# Nanobody replacements against a death-on-curing family toxin

The target is a type II toxin-antitoxin system death-on-curing family toxin.

Target sequence: MSEPHWIARNVADAIHQDQLKRHGGRAGVRDENAIESALARPRNKFSYSMRAKVWELAAAYGYGLARNHGYTDGNKRVAFAVMYTFLGLNGWHLRVSEPEVVVVVTDLAAGEITEPALAKWLKAHGVPEKG

Starting nanobody (both chains are numbered sequentially): QVQLQESGGGLVQAGGSLRLSCAKSGRSLITYNIGWFRQAPGKEREFVAAINGLSLETNYADSVKGRFTILRDKGMNTAYLQMNSLEPEDTAVYYCAARRLKRGGSGGYDFWGQGTQVTVSS

Folding the sequences together gives this model.
């Protein structure tokens, strides 16, 4: 695939602030390196394989953000919102119910869902934006 | 504790159709593999179909491919087995089974229903 539009750190932070405004939680960064590592993960995956699919790159974002716990609060919500935003920037929309999202991000944070399994979930629920 | 309850079994003529349901208590099916198995009298329990609740990938025994379809309800606790073009050889007790996607170790399914009878007459 061609190089996707990436989520920069300032965009991830804006998403984080928006999630806190909507749903509550304490502001702040608990671990700077955890956030930077999570945001680097999809870029690193792309650099190793030009065949990486958009949902695999989105899953790298979500897995890293949910597992690394770089923000004080809202890591699960940020993980989903970043995946959703990344897919949207790159021509994909997720068709999935909010109850299913809650189960998936909760189990992702708890270590019950691997990154490849998360990518398959995104693929199963992703639809192309109008073509 | 996960509990599974099958329903929808019954008597049907050869060539007919039935839809079995598997209702799961507790956590959603989304993070489970859900399987259907069957056991005819005097035979060992055999695999019929499975669905990965997360990826929606499916797998079927050769004897039912093209005739049976496994599905899960959107975000709900119910999986289905749509059985078309039924044959007398499909007569069995059908069991629903579940296994967490991240379950450690190898082997089969951890949770089983009580079964529902399907009888296909000539």
């Amino acid at each position: 695939m061609s190089e996707p539009h990436w989520i920069a750190r300032n965009v991830a932070d804006a998403i984080h602030q928006d999630q806190l405004k909507r749903h509550g939680g304490r502001a702040g960064v608990r671990d700077e390196n955890a956030i930077e590592s999570a945001l680097a993960r999809p870029r690193n995956k792309f650099s190793y394989s030009m065949r990486a699919k958009v949902w695999e790159l989105a899953a790298a974002y979500g897995y890293g953000l949910a597992r690394n716990h770089g923000y004080t609060d809202g890591n699960k919500r940020v993980a989903f919102a970043v995946m959703y935003t990344f897919l949207g920037l790159n021509g994909w929309h997720l068709r999935v119910s909010e109850p299913e999202v809650v189960v998936v991000v909760t189990d992702l944070a708890a270590g019950e869902i691997t990154e490849p399994a998360l990518a398959k979930w995104l693929k199963a629920h992703g639809v192309p934006e109008k073509g | 504790q996960v509990q599974l309850q099958e329903s929808g079994g019954g008597l049907v003529q050869a060539g007919g159709s039935l839809r079995l349901s598997c209702a799961k208590s507790g956590r959603s099916l989304i993070t489970y593999n859900i399987g259907w198995f069957r056991q005819a009298p005097g035979k060992e329990r055999e695999f019929v179909a499975a669905i990965n609740g997360l990826s929606l990938e499916t797998n079927y025994a050769d004897s039912v491919k093209g005739r049976f379809t496994i599905l899960r309800d959107k975000g709900m606790n119910t999986a289905y087995l749509q059985m078309n073009s039924l044959e007398p050889e499909d007569t069995a007790v059908y069991y629903c089974a579940a296994r967490r996607l991240k379950r450690g170790g190898s082997g089969g399914y951890d949770f089983w229903g009580q079964g529902t009878q399907v009888t296909v007459s000539s």

All structures and effects on binding described here come from computational prediction, not measurement.

## Gly105Pro

The first mutant puts proline in place of the binder's Gly105, a CDR3 residue with no lasting target contact. Predicted affinity is essentially unchanged. Proline makes no steady contact either, so restricting the backbone here seems to matter little. The starting design remains the current lead.

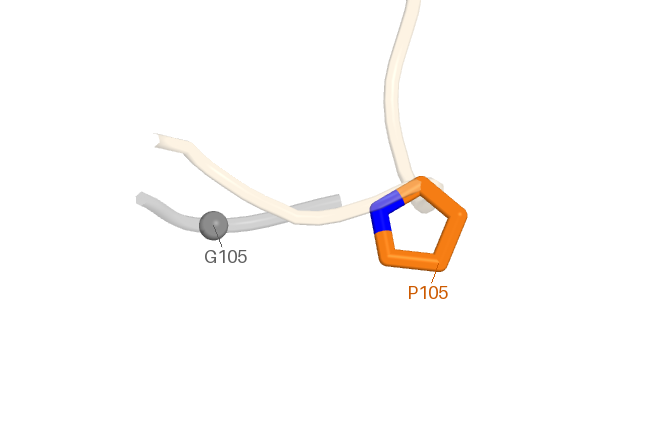
Gly105Pro, with the old binder overlaid on the new pose and no target residue near enough to draw; close-ups show old side chains in gray, new ones in orange and target residues in blue. Here and below, any dashes link polar atoms that lie close in one sampled model; some don't hold up in repeat predictions, and the text doesn't count them.

## Ile30Phe, Leu56Phe and Lys102Ile

The binder's Ile30 (CDR1) rests against target Glu100, its Leu56 (CDR2) grazes Ala124, and its Lys102 (CDR3) lies against Glu112. Replacing all three gives a far poorer predicted binder, with no reliable placement on the target. The aromatic rings may be too bulky, or the acidic Glu112 may need a positive neighbor.

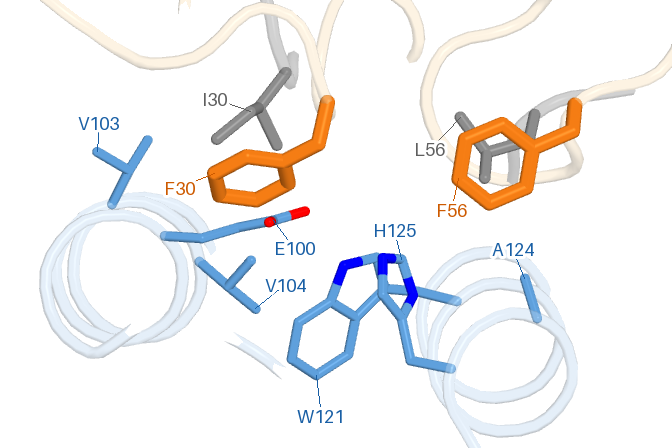
Ile30Phe and Leu56Phe with target Glu100, Val103, Val104, Trp121, Ala124 and His125.

## Leu54Ser

Leu54, in the binder's CDR2, sits against a hydrophobic patch formed by target Ile113, Ala117 and Trp121. With serine there, the modelled interface deteriorates sharply, and the binder finds no dependable pose. A small polar side chain probably leaves the patch uncovered.

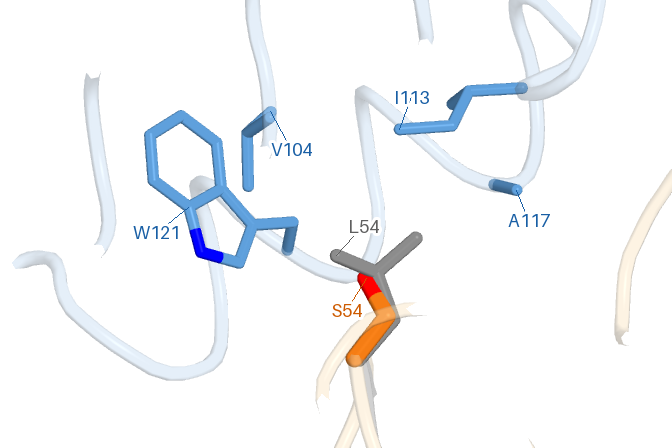
Leu54Ser overlaid on the earlier pose, with target Val104, Ile113, Ala117 and Trp121.

## Thr31Glu, Arg100Tyr and Lys102Arg

The binder's Thr31 (CDR1) hydrogen-bonds to target Asp107 and presses against it and Ile113. In CDR3, Arg100 brushes target Glu112, and Lys102 leans on it. This mutant is computed to be highly unfavorable and cannot be placed with confidence. Glutamate beside Asp107 and the lost positive charge near Glu112 are both plausible causes.

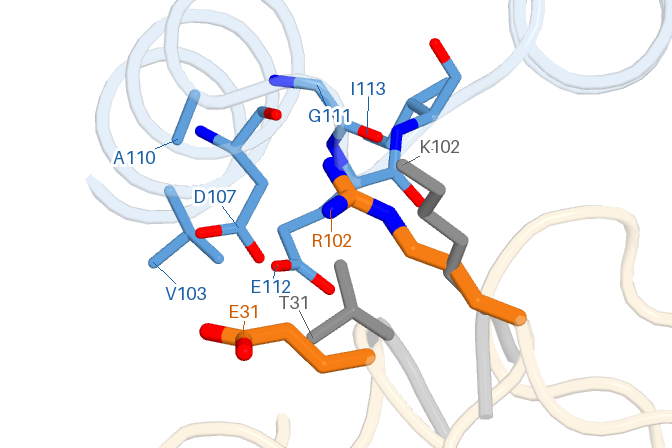
Thr31Glu and Lys102Arg overlaid on the earlier pose, near target Asp107, Glu112 and Ile113.

## Thr31Ser, Ser55Val and Gly105Pro

Here the replacements fall on the binder's Thr31, which meets target Asp107 and Ile113, on Ser55 in CDR2, which touches Lys120, and on the noncontacting Gly105. Predicted affinity increases, and the mutant becomes the current lead with all three replacements.

Ser31 keeps the hydrogen bond to Asp107 but gives up the close packing. Val55 reaches target Trp121 as well as Lys120, and the binder's Arg27 gains contact with Glu112. Valine plausibly extends the hydrophobic surface beside Leu54. Since proline was neutral alone, the gain more likely comes from position 31 or 55, though neither is isolated.

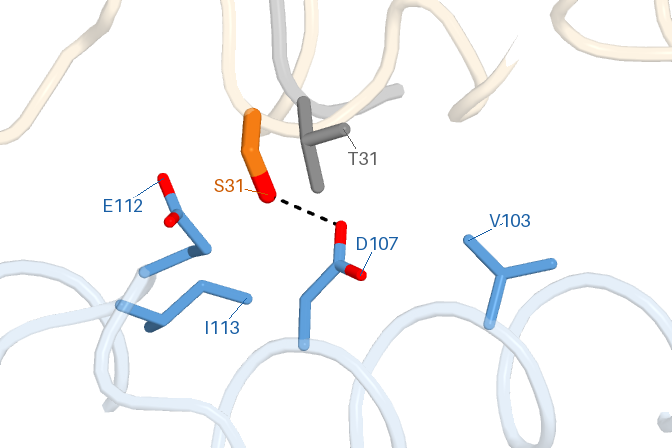
Thr31Ser with target Val103, Asp107, Glu112 and Ile113.

## Val55Ser, Lys102Arg and Gly108Glu

In the current lead, Val55 lies on target Lys120 and Trp121, Lys102 both touches Glu112 and forms a salt bridge with it, and Gly108 (CDR3) has no steady partner. The mutant is expected to be a much weaker binder, and its placement is uncertain. Serine may give up the Trp121 contact, but the differently shaped arginine or the added acid could also be responsible.

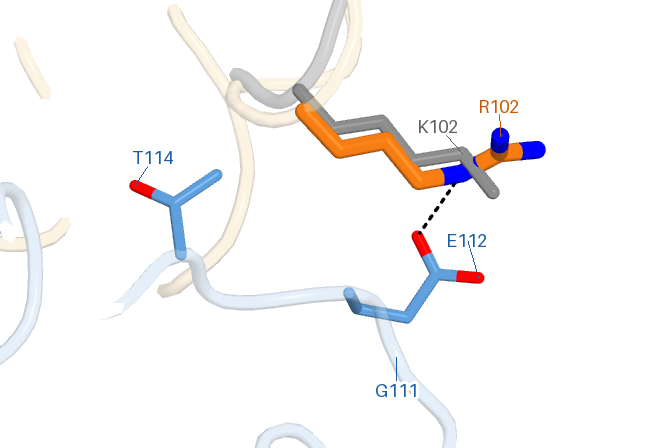
Lys102Arg with target Gly111, Glu112 and Thr114.

## Arg27Gln, Glu57Arg and Arg100Ser

The binder's Arg27 (CDR1) forms a salt bridge with target Asp107 and rests on Glu112. Its Glu57 (CDR2) lightly touches Lys120, and its Arg100 skims Glu112. Predicted affinity decreases steeply, with no trustworthy pose. Each replacement plausibly worsens the charge match: arginines disappear from beside target acids, while a new one appears near a lysine.

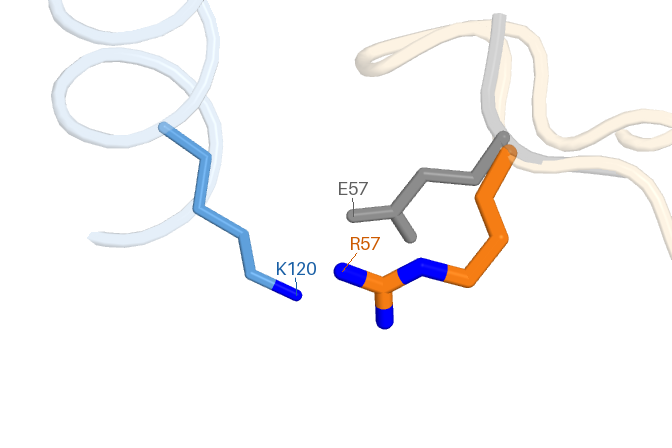
Glu57Arg overlaid on the earlier pose, with target Lys120.

## Leu54Phe

Phenylalanine replaces the binder's Leu54, which covers target Ile113, Ala117 and Trp121. The change is computed to be strongly unfavorable, leaving no well-defined complex. Hydrophobicity alone appears insufficient here, perhaps because a rigid ring cannot fit the space that leucine fills.

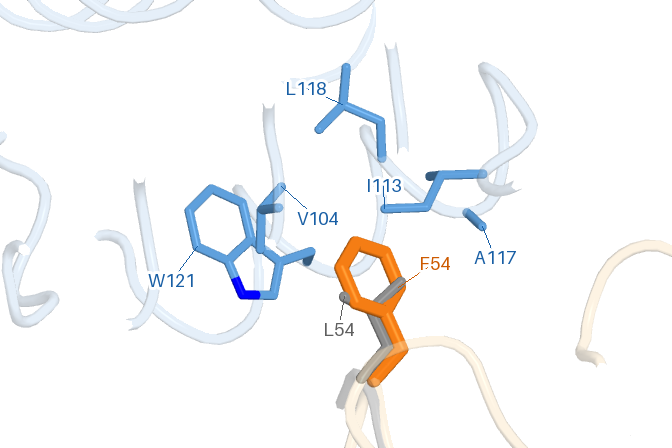
Leu54Phe with target Val104, Ile113, Ala117, Leu118 and Trp121.

## Arg27Leu, Ser28Tyr and Leu54Ile

This mutant alters the binder's Arg27, partner of target Asp107 and Glu112, its Ser28 (CDR1), which grazes Val103 and Asp107, and its Leu54 on the hydrophobic patch. It is a much poorer predicted binder and has no reliable pose. Isoleucine branches closer to the backbone than leucine and may fit differently, but the lost salt bridge or bulky tyrosine could equally explain the result.

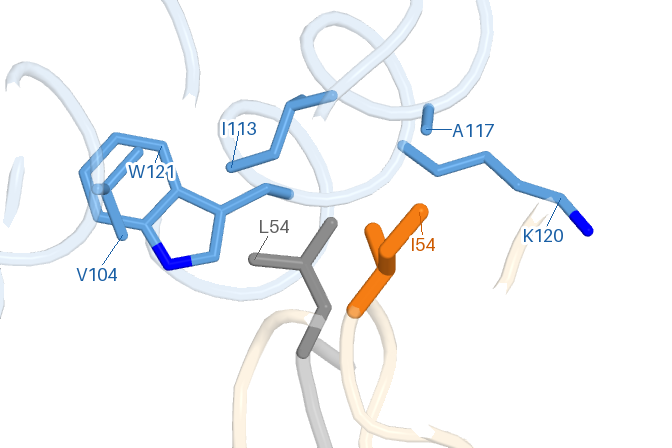
Leu54Ile overlaid on the earlier pose, with target Ile113, Ala117 and Trp121 among its neighbors.

## Leu54Asn

Asparagine, roughly similar in shape but polar, takes the place of the binder's Leu54 against target Ile113, Ala117 and Trp121. The modelled interface deteriorates severely, and no convincing placement emerges. Burying an amide on a nonpolar patch is probably costly. Together with serine and phenylalanine, this suggests that both shape and hydrophobicity matter.

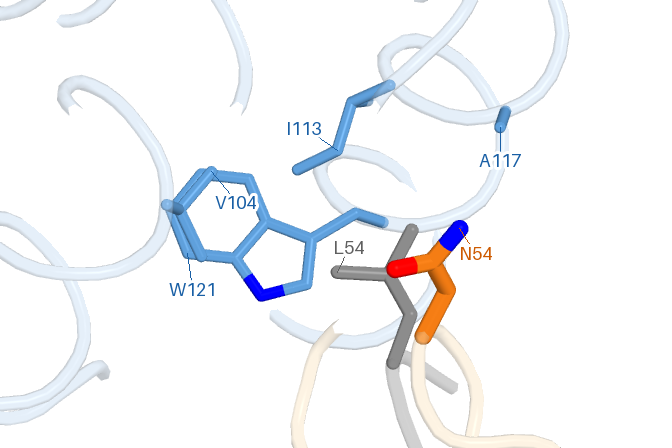
Leu54Asn overlaid on the earlier pose, with target Val104, Ile113, Ala117 and Trp121.

## Val55Ala, Arg103Gly and Gly108Glu

The binder's Val55 contacts target Lys120 and Trp121, whereas its Arg103 and Gly108, both in CDR3, make no persistent contact. Predicted affinity decreases greatly. Ala55 still touches Lys120 but no longer reaches Trp121, the binder's Arg27 loses Glu112, and the new CDR3 residues find no steady partners. This fits a role for valine's bulk, although both mutants that remove Val55 also carry Gly108Glu, so the effects cannot be separated.

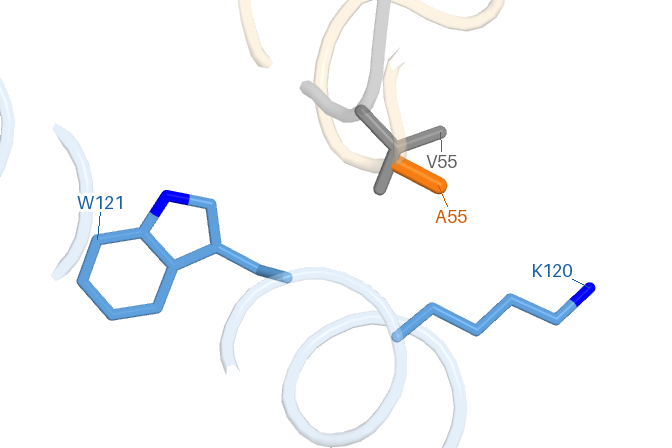
Val55Ala with target Lys120 and Trp121.

## Arg27Tyr, Ser31Gly and Arg100Thr

On the binder, Arg27 pairs with target Asp107 and touches Glu112, Ser31 hydrogen-bonds to Asp107, and Arg100 just reaches Glu112. A far weaker binder is expected from this combination, whose pose is unresolved. The likely reason is that it strips positive charges and a hydroxyl from around the target's acidic side chains.

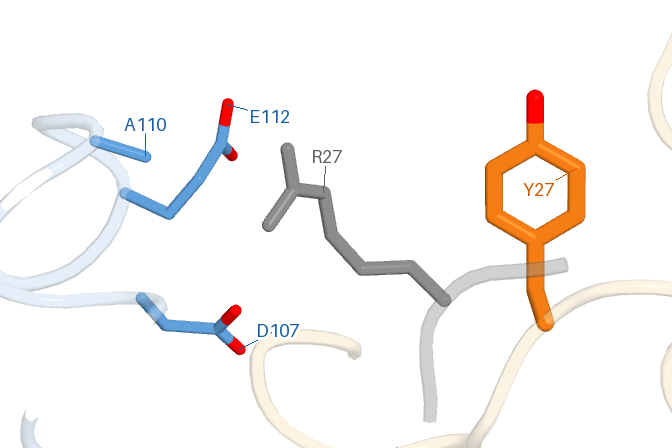
Arg27Tyr overlaid on the earlier pose, with target Asp107, Ala110 and Glu112.

## Arg100Met

Methionine replaces the binder's Arg100, which has only marginal contact with target Glu112. The mutant is a poorer predicted binder. Met100 keeps the same light touch, so the contacts do not explain the decline. Methionine is long but uncharged, which suggests that arginine attracts Glu112 even without close packing.

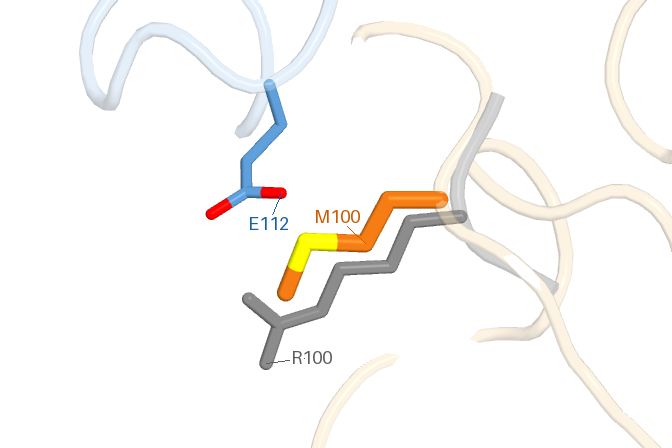
Arg100Met with target Glu112.

## Arg27Tyr, Ser28Thr and Leu54Lys

These replacements affect the binder's Arg27 at target Asp107 and Glu112, Ser28 at the edge of Val103 and Asp107, and Leu54 on Ile113, Ala117 and Trp121. The set is computed to be very unfavorable, and the binder cannot be positioned reliably. Losing the salt bridge and putting a charge on the hydrophobic patch could each suffice.

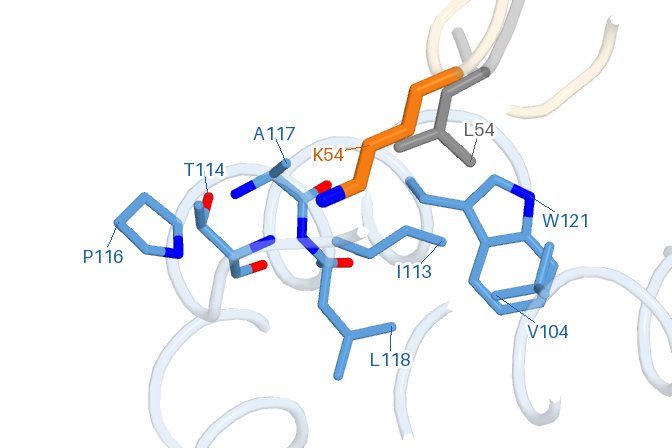
Leu54Lys overlaid on the earlier pose, with surrounding target residues including Ile113, Ala117 and Trp121.

## Arg103Asp

This replacement reverses the charge of the binder's Arg103, a CDR3 residue without a steady target partner. The modelled interface improves, and the mutant becomes the current lead. Asp103 makes no lasting contact either, although the binder's Ser31 now sits snugly against target Asp107 in addition to hydrogen-bonding with it. The benefit is probably indirect, perhaps through the conformation of CDR3 among its basic residues.

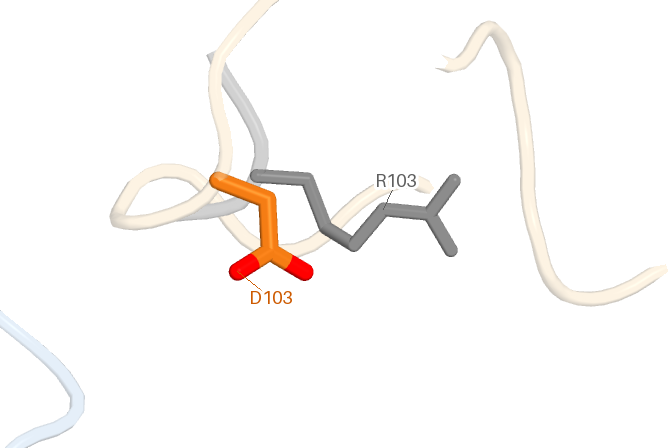
Arg103Asp, with no target residue close enough to be drawn.

## Ile30Met, Ser31Asn and Lys102Asn

In the current lead, Ile30 lies against target Glu100, Val103 and Val104, Ser31 hydrogen-bonds to and rests on Asp107, and Lys102 forms a salt bridge with Glu112. Predicted affinity decreases drastically, and no credible pose remains. Asn102 cannot make that salt bridge, and the longer side chains at 30 and 31 may crowd the target helix.

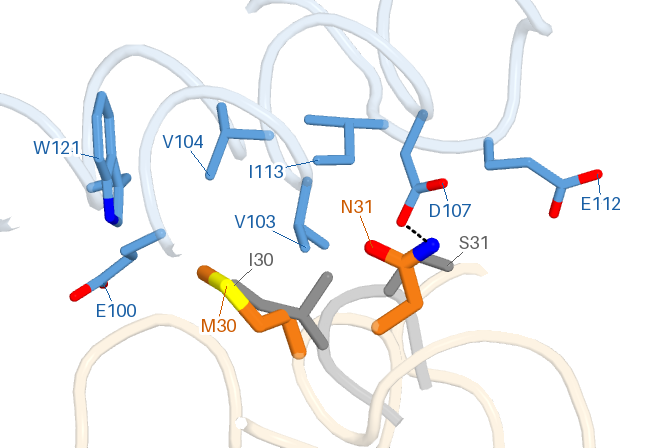
Ile30Met and Ser31Asn near target Glu100, Val103, Val104 and Asp107.

## Ser28Gly, Leu29Ile and Ile30Val

In the binder's CDR1, Ser28 brushes target Val103 and Asp107, Leu29 has no steady contact, and Ile30 touches Glu100, Val103 and Val104. This mutant is expected to be a stronger binder and becomes the current lead.

Gly28 and Ile29 make no persistent target contact, and Val30 touches only Val103. Meanwhile, the binder's framework Arg72 regains the salt bridge with target Glu100 seen in the starting design. A slimmer CDR1 may give this pair room to meet, but no single replacement can be credited.

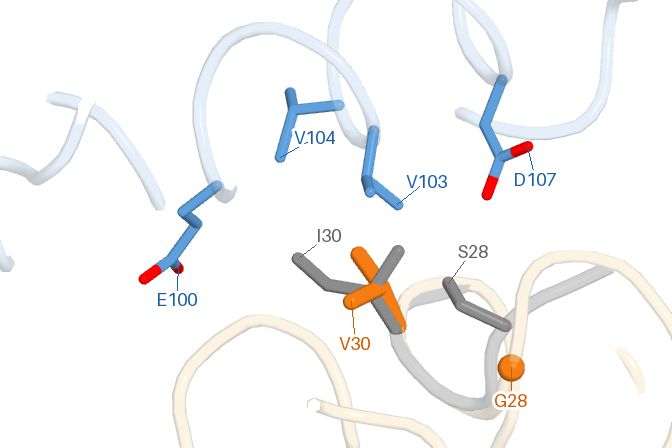
Ile30Val and Ser28Gly with target Glu100, Val103, Val104 and Asp107.

## The resulting design

This last mutant is the best overall, carrying Ser28Gly, Leu29Ile, Ile30Val, Thr31Ser, Ser55Val, Arg103Asp and Gly105Pro. It is a far better predicted binder than the starting nanobody, though confidence in its interface is only moderate.

Final sequence: QVQLQESGGGLVQAGGSLRLSCAKSGRGIVSYNIGWFRQAPGKEREFVAAINGLVLETNYADSVKGRFTILRDKGMNTAYLQMNSLEPEDTAVYYCAARRLKDGPSGGYDFWGQGTQVTVSS

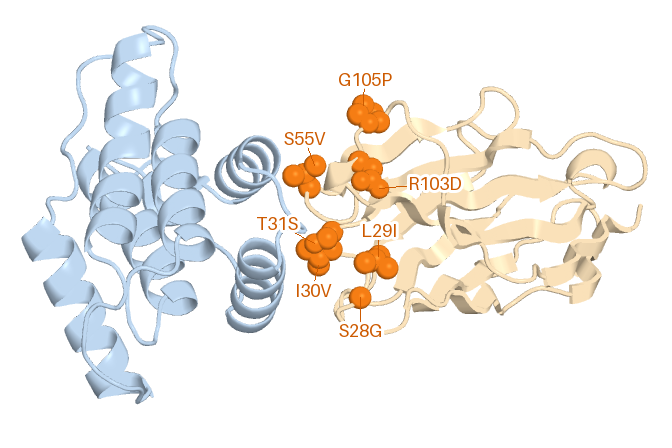
The final complex, with the target in pale blue, the binder in pale orange and side chains that differ from the start as orange spheres.

## What the predictions favor

The predictions favor a close-fitting aliphatic surface over the target's hydrophobic patch. The binder's Leu54 covers Ile113, Ala117 and Trp121, with Val55 alongside on Lys120 and Trp121. Leucine has the firmest support, since smaller, polar and aromatic replacements are each computed to be very unfavorable alone.

The target's acids call for positive partners. In the final model, binder Arg27 pairs with Asp107 while touching Thr106, binder Arg100 and Lys102 pair with Glu112, and framework Arg72 pairs with target Glu100. Of these, only Arg100 is tested in isolation. The binder's Met76 adds framework packing on target Pro99 and Glu100.

Compact side chains appear to suit CDR1: glycine at 28, valine at 30 against target Val103, and a small hydroxyl at 31 for Asp107. Away from direct contact, aspartate is favored over arginine at binder position 103.

The predictions argue against replacing the binder's Leu54 or neutralizing its Arg100. Less certainly, because the evidence comes from combined replacements, they also discourage changing its Arg27 or Lys102, shrinking Val55, adding bulk to CDR1, or placing an acid beside target Asp107.